# Editing a minibinder against holo-[acyl-carrier-protein] synthase

The target was holo-[acyl-carrier-protein] synthase from Halarsenatibacteraceae.

Target sequence: MIIGHGVDIVEIARVENILNRFPDRFMSRVFTEEEKKYCRNQVVPAESFSARLAAKEAVYKALSPEIDILYWQEIEVVCFPEQIGIPKLKLRGETENLEKRLGIKNWHLSLSHEREYAAASVIAEGGD

Starting binder sequence: MIEEIVEEVAKLGLYADEMLDKVFKVLEENGMKNLRAEALLEVFELTGEVAEKLEKIREKIKNN

The predicted pose of the binder on its target:
């Protein structure tokens, strides 16, 4: 059963400019240590950061209207080296508590970026 | 005189990081914790713009 879905699009240049001006403050507020480690090692880090920002916003939309507060670091995009090109979602804290209350069993995440924009699409799936 | 003016402008918290920290502190104290993406990006962008404008004012004063 589909419980929710969300999509978000982020202009990469906005994120890149903020990363140049406030690298520590922005990263510490939005991204987990593992996300920072992964994105910093990419050919164009701003694309990877932008896609993850979009993914976290998309998760918020998928959990609406039940979610009240977007806790940025409670929504983590996980990439394993063995599964190149297949990102996964891991939720923690209050966001994970909501996930369990809604009966969500699986998340389906897709990330994309093209020149100026990064996009994320998520589907929250529960049991039937 | 000019040096005194430059110092007073500097005391306005011209460092972007400090300005940003104060803005988020005020937002949190008013129950606006963890902004949505658009608002979050705007806070960072606007704070950066203010910091840059204050730095330009400081440079113009020092060069005259």
């Amino acid at each position: 059963m589909i419980i929710g879905h969300g999509v978000d699009i982020v202009e990469i240049a906005r994120v890149e400019n903020i990363l140049n001006r406030f690298p520590d403050r922005f990263m510490s507020r939005v991204f987990t240590e593992e996300e920072k480690k992964y994105c910093r090692n990419q050919v164009v880090p701003a694309e990877s950061f932008s896609a993850r920002l979009a993914a976290k916003e998309a998760v918020y939309k998928a959990l609406s209207p039940e979610i009240d507060i977007l806790y940025w670091q409670e929504i983590e995009v996980v990439c394993f080296p063995e599964q190149i090109g297949i990102p996964k979602l891991k939720l923690r804290g209050e966001t994970e508590n909501l996930e369990k209350r809604l009966g969500i069993k699986n998340w389906h995440l897709s990330l994309s970026h093209e020149r100026e924009y990064a996009a994320a699409s998520v589907i929250a799936e529960g049991g039937d | 005189m000019i040096e005194e003016i430059v110092e007073e402008v500097a005391k306005l918290g011209l460092y972007a990081d400090e300005m940003l920290d104060k803005v988020f502190k005020v937002l949190e104290e008013n129950g606006m914790k963890n902004l949505r993406a658009e608002a979050l990006l705007e806070v960072f962008e606007l704070t950066g713009e203010v910091a840059e404008k204050l730095e330009k004012i400081r440079e113009k004063i020092k060069n005259n």

All structures and effects on binding described here were computed from predictions of the interface, not measured.

## Trial 1: leucine 40 to aspartate, threonine 47 to methionine

On the binder's third helix, Leu40 lay against target Trp72, and Thr47 against target Phe22. Replacing both was predicted to weaken binding greatly, and the starting sequence remained the working design. The variant could not be placed reliably on the target. Burying a carboxylate beside tryptophan was a plausible cost, although methionine may have contributed.

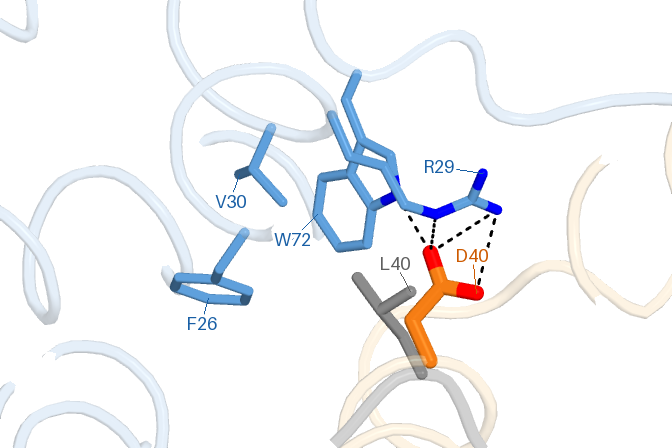
Leucine 40 to aspartate near target Phe26, Arg29, Val30 and Trp72, with the old side chain gray, the new one orange and target residues blue. In every panel, a dashed line is a polar contact in that particular model; the description keeps to bonds found in a majority of the models.

## Trial 2: leucine 40 to isoleucine, leucine 41 to glutamate

Next to the binder's Leu40, which touched target Trp72, Leu41 nestled among target Arg14, Ile18, Phe26 and Leu53. Computed binding fell sharply, and both leucines were retained. No dependable complex emerged. Glutamate probably suited this largely nonpolar pocket poorly, and isoleucine's branching may also have altered the fit.

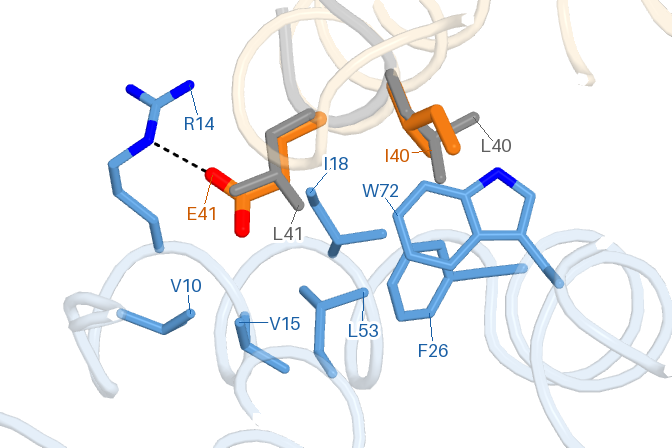
Leucine 41 to glutamate and leucine 40 to isoleucine, with target Arg14, Ile18, Phe26, Leu53 and Trp72.

## Trial 3: leucine 40 to phenylalanine, phenylalanine 44 to asparagine

Binder Leu40 met target Trp72, while Phe44, a helical turn away, spanned target Ile18, Phe22, Arg25, Phe26 and Arg29. The variant was expected to be a far weaker binder and was dropped. Its position on the target was uncertain. A small polar amide probably could not replace the ring's broad packing, though the added bulk at position 40 was another possible cause.

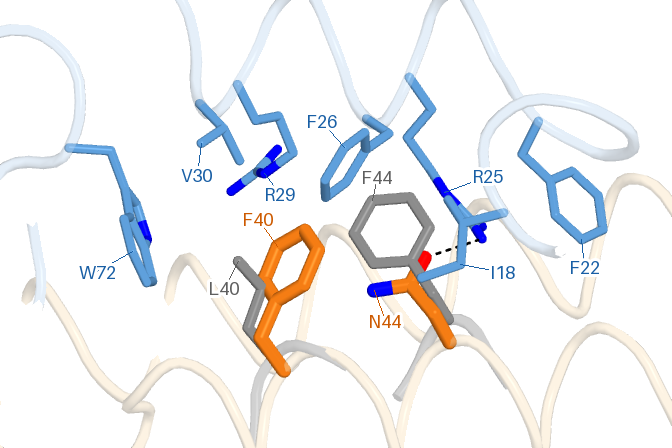
Phenylalanine 44 to asparagine and leucine 40 to phenylalanine, with target Ile18, Phe22, Phe26 and Trp72.

## Trial 4: alanine 16 to leucine, glutamate 38 to aspartate

Ala16, on the binder's second helix, touched target Phe22, and Glu38, on the third, formed a salt bridge with target Arg14. The edits were predicted to diminish binding and were not kept. Aspartate preserved the bridge, but Leu16 found no stable contact, and binder Asp17 lost its hold on target Arg25. The larger leucine may have displaced that stretch of helix.

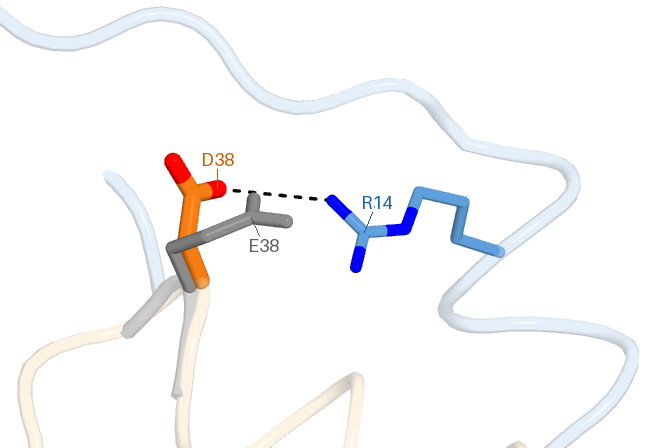
Glutamate 38 to aspartate, with target Arg14.

## Trial 5: arginine 36 to leucine, phenylalanine 44 to isoleucine

The binder's loop residue Arg36 paired with target Glu57 and rested on target Tyr60, while Phe44 covered the patch around target Phe22 and Phe26. This variant was predicted to bind much worse and was discarded. It had no trustworthy binding orientation. Losing either the charge pair or the broad aromatic face could have been responsible.

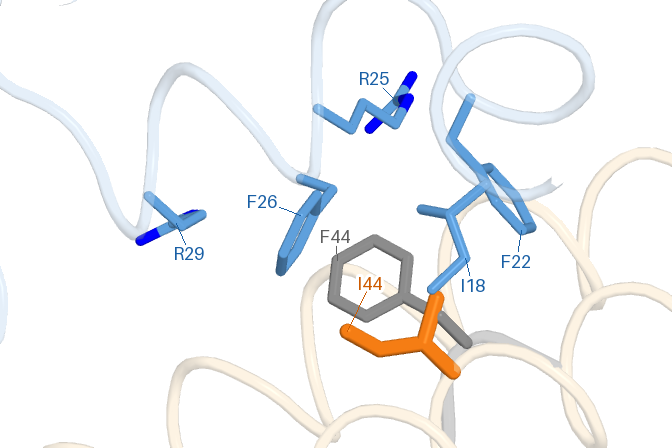
Phenylalanine 44 to isoleucine, with target Ile18, Phe22, Arg25, Phe26 and Arg29.

## Trial 6: leucine 12 to glutamine, glutamate 52 to serine

Leu12, on the binder's first helix, had no lasting target contact, and Glu52, on the third, only grazed target Arg21. Computed binding went up, and the variant became the working design. Ser52 formed a hydrogen bond with Arg21, while Gln12 stayed clear of the target. The short hydroxyl side chain may have suited this edge, but the gain could not be assigned to one edit.

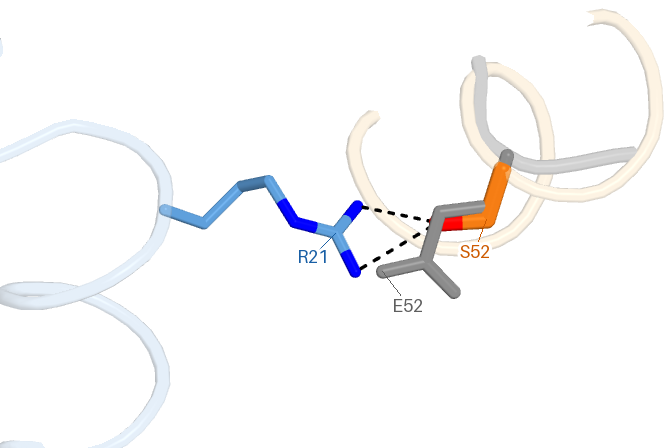
Glutamate 52 to serine, with target Arg21.

## Trial 7: leucine 41 to tryptophan, glutamate 45 to lysine

Binder Leu41 filled the pocket at target Phe26 and Leu53, and Glu45 bridged to target Arg14 while touching target Ile18. A large drop in binding was predicted, so neither edit was adopted. Tryptophan additionally reached target Val10 and Val15, but Lys45 made no consistent contact, and binder Phe44 lost target Arg29. Repulsion between lysine and Arg14, crowding by tryptophan, or both probably outweighed the added contacts.

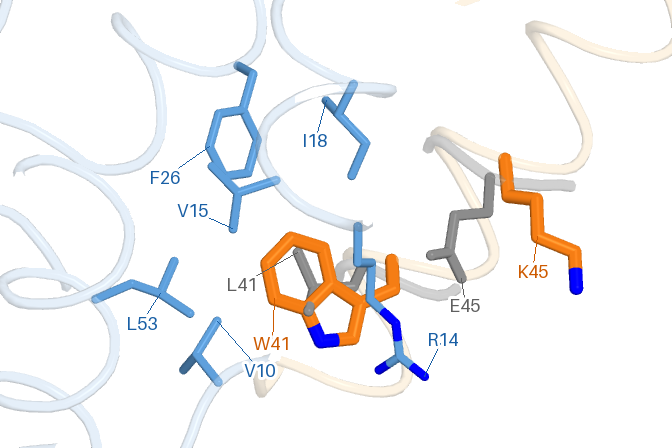
Leucine 41 to tryptophan and glutamate 45 to lysine, with target Val10, Arg14, Val15, Ile18, Phe26 and Leu53.

## Trial 8: aspartate 17 to asparagine, leucine 54 to glutamine

Asp17, on the binder's second helix, lay along target Arg25 and formed a salt bridge with it, whereas Leu54, on the third, had no regular target contact. The pair was predicted to strengthen binding and entered the working design. Asn17 kept the packing without the bridge, and Gln54 remained off the interface. The contacts did not explain the gain, but suggested that this charge pair was dispensable.

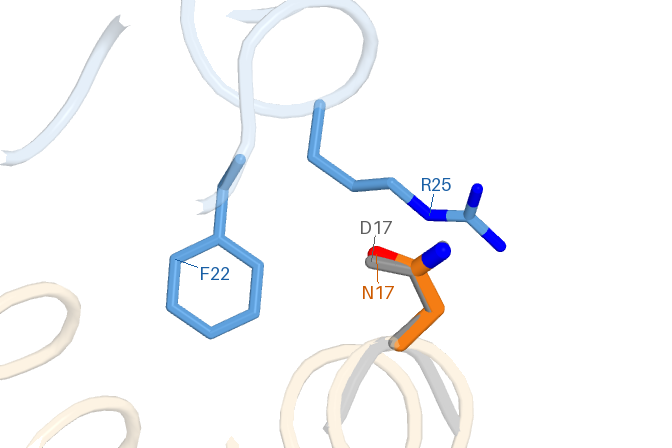
Aspartate 17 to asparagine, with target Phe22 and Arg25.

## Trial 9: glutamate 28 to arginine, alanine 51 to proline

Glu28, on the binder's second helix, brushed target Arg29, and Ala51, on the third, brushed target Arg21. Computed binding went down steeply, leaving the working design unchanged. Neither replacement held a target contact, and binder Arg36 lost a contact it had acquired with target Leu70. Proline may have distorted the helix, and arginine placed like charges close together.

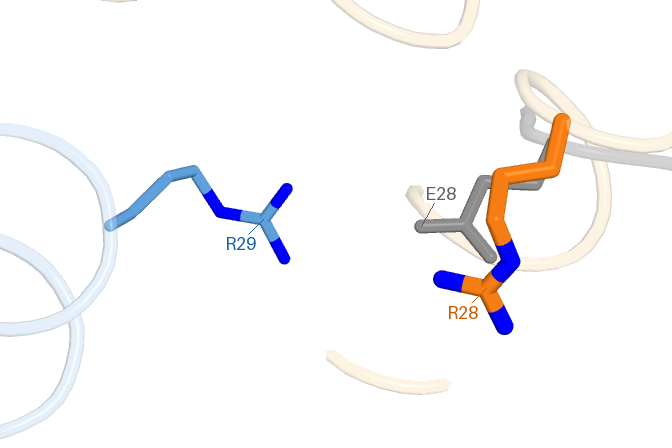
Glutamate 28 to arginine, with target Arg29.

## Trial 10: glutamate 38 to glutamine, leucine 40 to aspartate

Binder Glu38 paired with target Arg14, and Leu40 sat against target Trp72. The edits were predicted to diminish binding severely and were set aside. No reliable bound structure was obtained. Aspartate 40 had now accompanied this result twice, pointing to a cost of charge beside the tryptophan, although glutamine also removed the charge needed for a salt bridge.

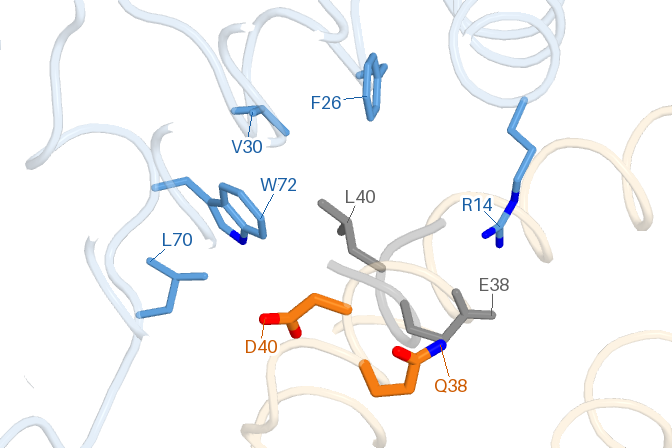
Leucine 40 to aspartate and glutamate 38 to glutamine, laid onto the earlier design's pose, with target Arg14, Phe26 and Trp72.

## Trial 11: asparagine 17 to phenylalanine, glutamate 55 to arginine

Binder Asn17 rested on target Arg25, and Glu55, on the third helix, by now formed a salt bridge with target Arg21. The variant was expected to be a weaker binder and was not retained. Phe17 touched target Phe22 as well as Arg25, and binder Ser52 hydrogen-bonded to Arg21, but Arg55 had no stable partner. The lost bridge may have mattered more than the added packing.

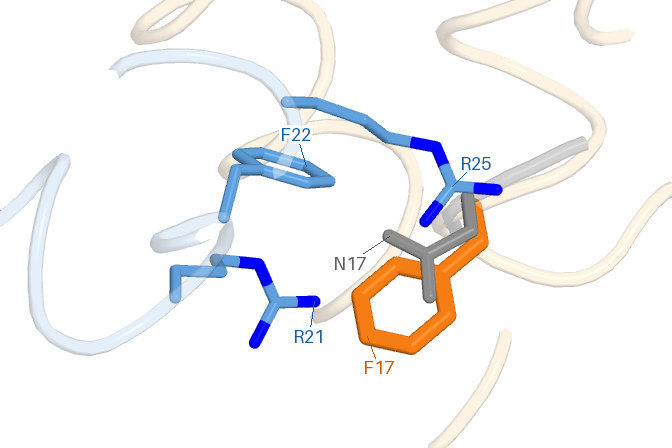
Asparagine 17 to phenylalanine, with target Arg21, Phe22 and Arg25.

## Trial 12: glycine 48 to serine, serine 52 to arginine

On the binder's third helix, Gly48 skimmed target Arg21 and Phe22, and Ser52 made only marginal contact with Arg21 in the working design. Computed binding was essentially unchanged, and the edits were not carried forward. Both new residues touched the target just as lightly. This rim appeared tolerant, and a hydrogen bond from Ser52 seemed inessential.

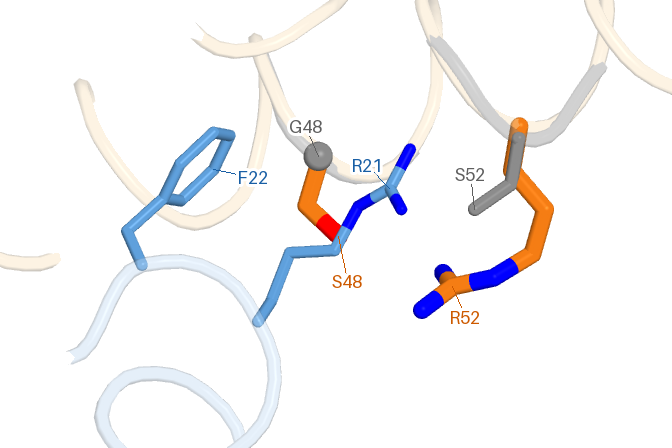
Glycine 48 to serine and serine 52 to arginine, with target Arg21 and Phe22.

## Trial 13: asparagine 17 to tyrosine, glutamate 55 to tyrosine

Binder Asn17 contacted target Arg25, and Glu55 paired with target Arg21. With two tyrosines, the design was predicted to bind far worse and was abandoned. Tyr17 lay against target Phe22 and Arg25, whereas Tyr55 made no persistent contact. As in trial 11, the cost could have come from the missing bridge or from bulk at position 17.

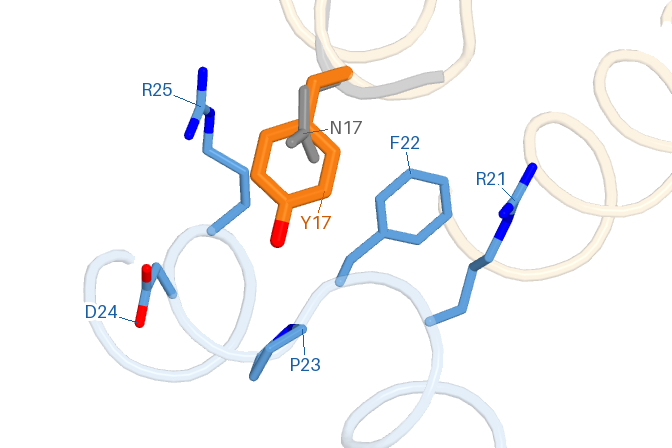
Asparagine 17 to tyrosine, with target Arg21, Phe22, Pro23, Asp24 and Arg25.

## Trial 14: alanine 37 to serine, leucine 40 to lysine

Ala37, early in the binder's third helix, touched target Glu57 and Trp72 and made a backbone hydrogen bond to Glu57. Binder Leu40 also met Trp72. Computed binding dropped substantially, and both original residues stayed. Ser37 hydrogen-bonded to Glu57 and Lys40 to the backbone of target Leu70, but binder Leu35 lost its backbone bond to Trp72. Binder Asn34 and Arg36 also lost target Tyr71 and Leu70, respectively, suggesting that the polar replacements unseated the binder's loop.

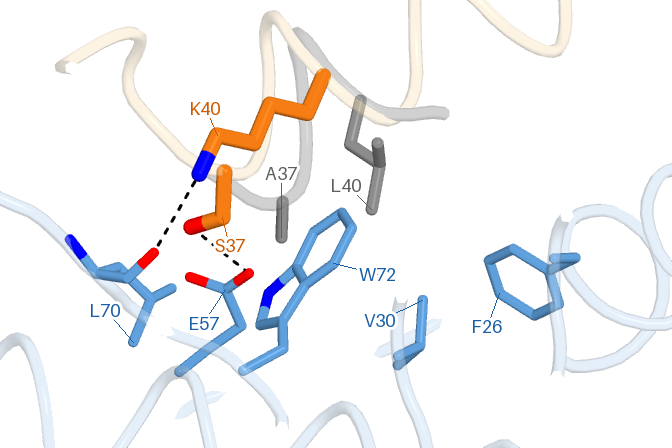
Alanine 37 to serine and leucine 40 to lysine, with target Glu57, Leu70 and Trp72.

## Trial 15: asparagine 17 to methionine, phenylalanine 24 to threonine

Along the binder's second helix, Asn17 lay on target Arg25 and Phe24 on target Arg29. These edits were predicted to weaken binding markedly and were rejected. Met17 added target Phe22 and binder Leu40 gained target Phe26, but Thr24 scarcely reached Arg29, and binder Phe44 lost it. The ring at position 24 may have held that arginine in place, though methionine's share was unresolved.

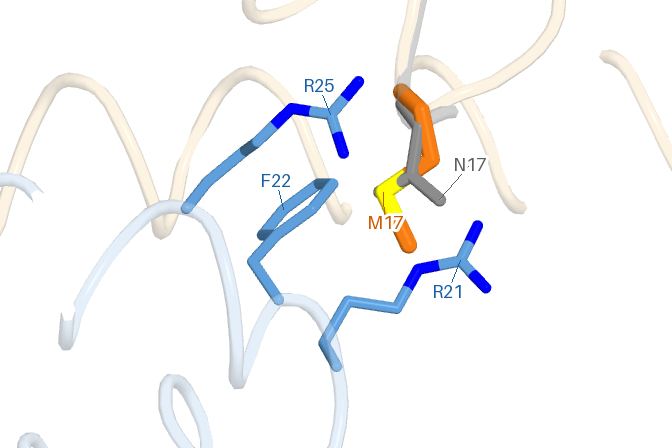
Asparagine 17 to methionine, with target Arg21, Phe22 and Arg25.

## Trial 16: aspartate 21 to tryptophan, arginine 36 to tyrosine

Asp21, on the binder's second helix, paired with target Arg25. Binder Arg36 paired with target Glu57 and leaned on target Tyr60 and Leu70. A much weaker binder was predicted, and the working design stood. The complex could not be modelled with confidence, plausibly because bulky neutral rings had replaced two salt bridges.

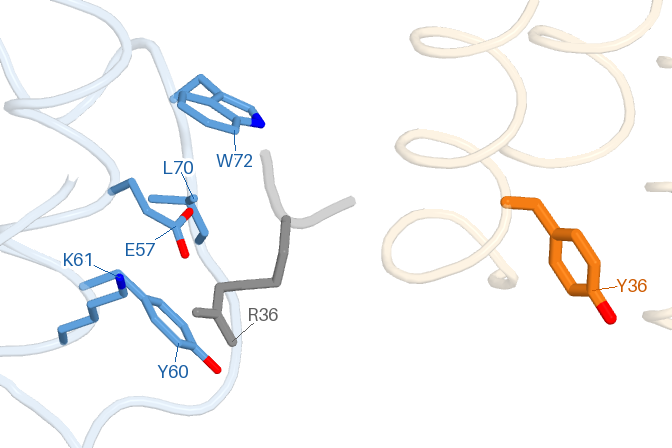
Arginine 36 to tyrosine, laid onto the earlier design's pose, with target Glu57, Tyr60, Lys61, Leu70 and Trp72.

## Trial 17: leucine 20 to aspartate, glycine 48 to tryptophan

Leu20, on the binder's second helix, packed against target Phe22 and Arg25, while Gly48 lightly touched target Arg21 and Phe22. Computed binding declined heavily, and the edits were discarded. Asp20 kept both neighbours and bridged to Arg25, and Trp48 pressed against Arg21 and Phe22. Other contacts shifted, with binder Arg36 losing target Leu70. Charge beside Phe22 or the bulk of tryptophan may have offset the new interactions.

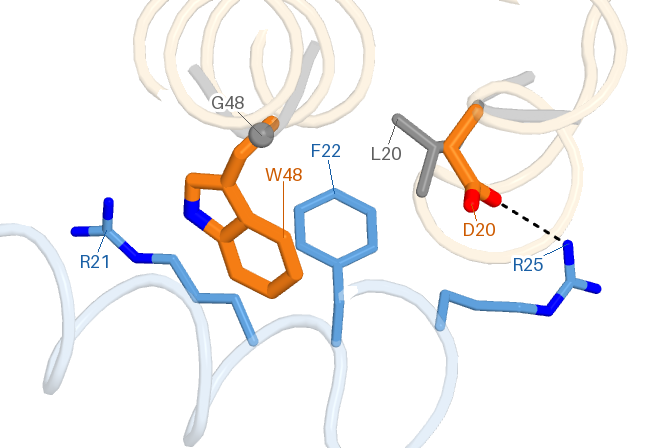
Leucine 20 to aspartate and glycine 48 to tryptophan, with target Arg21, Phe22 and Arg25.

## Trial 18: leucine 41 to isoleucine, threonine 47 to tryptophan

Binder Leu41 contacted target Arg14, Ile18, Phe26 and Leu53, while Thr47 now only grazed target Phe22. The variant was predicted to bind considerably worse and was not kept. Ile41 no longer reached Phe26. Trp47 settled on Phe22, but binder Ala16, Asn17 and Asn34 lost target Phe22, Arg25 and Tyr71, respectively. Isoleucine may have fitted the pocket poorly, or tryptophan may have pushed the second helix aside.

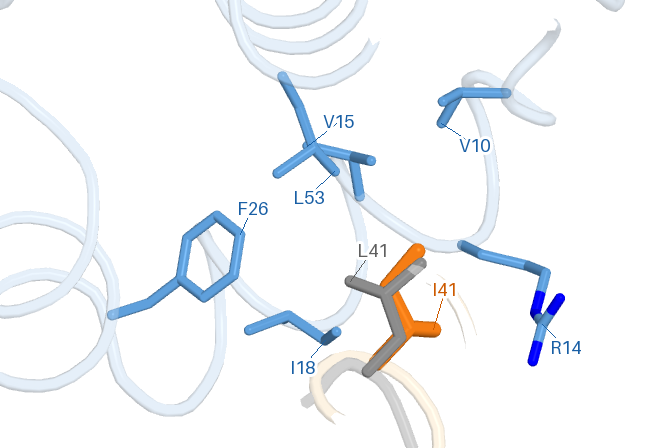
Leucine 41 to isoleucine, with target Arg14, Ile18, Phe26 and Leu53.

## The resulting design

The best design came from trial 8 and carried leucine 12 to glutamine, aspartate 17 to asparagine, glutamate 52 to serine and leucine 54 to glutamine. It was predicted to bind far better than the start, with a confidently modelled interface.

Final binder sequence: MIEEIVEEVAKQGLYANEMLDKVFKVLEENGMKNLRAEALLEVFELTGEVASKQEKIREKIKNN

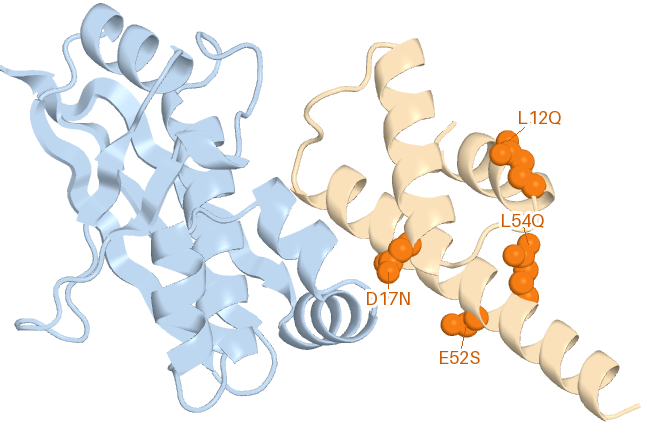
The final complex, with the target pale blue, the binder pale orange and side chains differing from the start as orange spheres.

## What the target wants from a binder

Because edits came in pairs, preferences at single positions remained inferences. The predictions favored a nonpolar binder core: Leu40 on target Trp72, Leu41 in the pocket of target Ile18, Phe26 and Leu53, and Phe44 across target Phe22 and Phe26. Binder Leu20 and Phe24 extended this packing to target Arg25 and Arg29, while small alanines suited positions 16 and 37.

Around the core, the predictions favored complementary charge, with binder Glu38 and Glu45 facing target Arg14, Asp21 facing target Arg25, Glu55 facing target Arg21, and Arg36 facing target Glu57. They also favored keeping the binder's loop seated against target Ile69 to Trp72. The computed gains came with neutral polar residues at or beyond the rim, including a compact asparagine at position 17.

The changes to avoid, on these predictions, were polar or reshaped core residues, loss of those charge pairs, proline within the third helix, and large side chains crowding target Phe22. Additional contacts alone did not ensure stronger computed binding.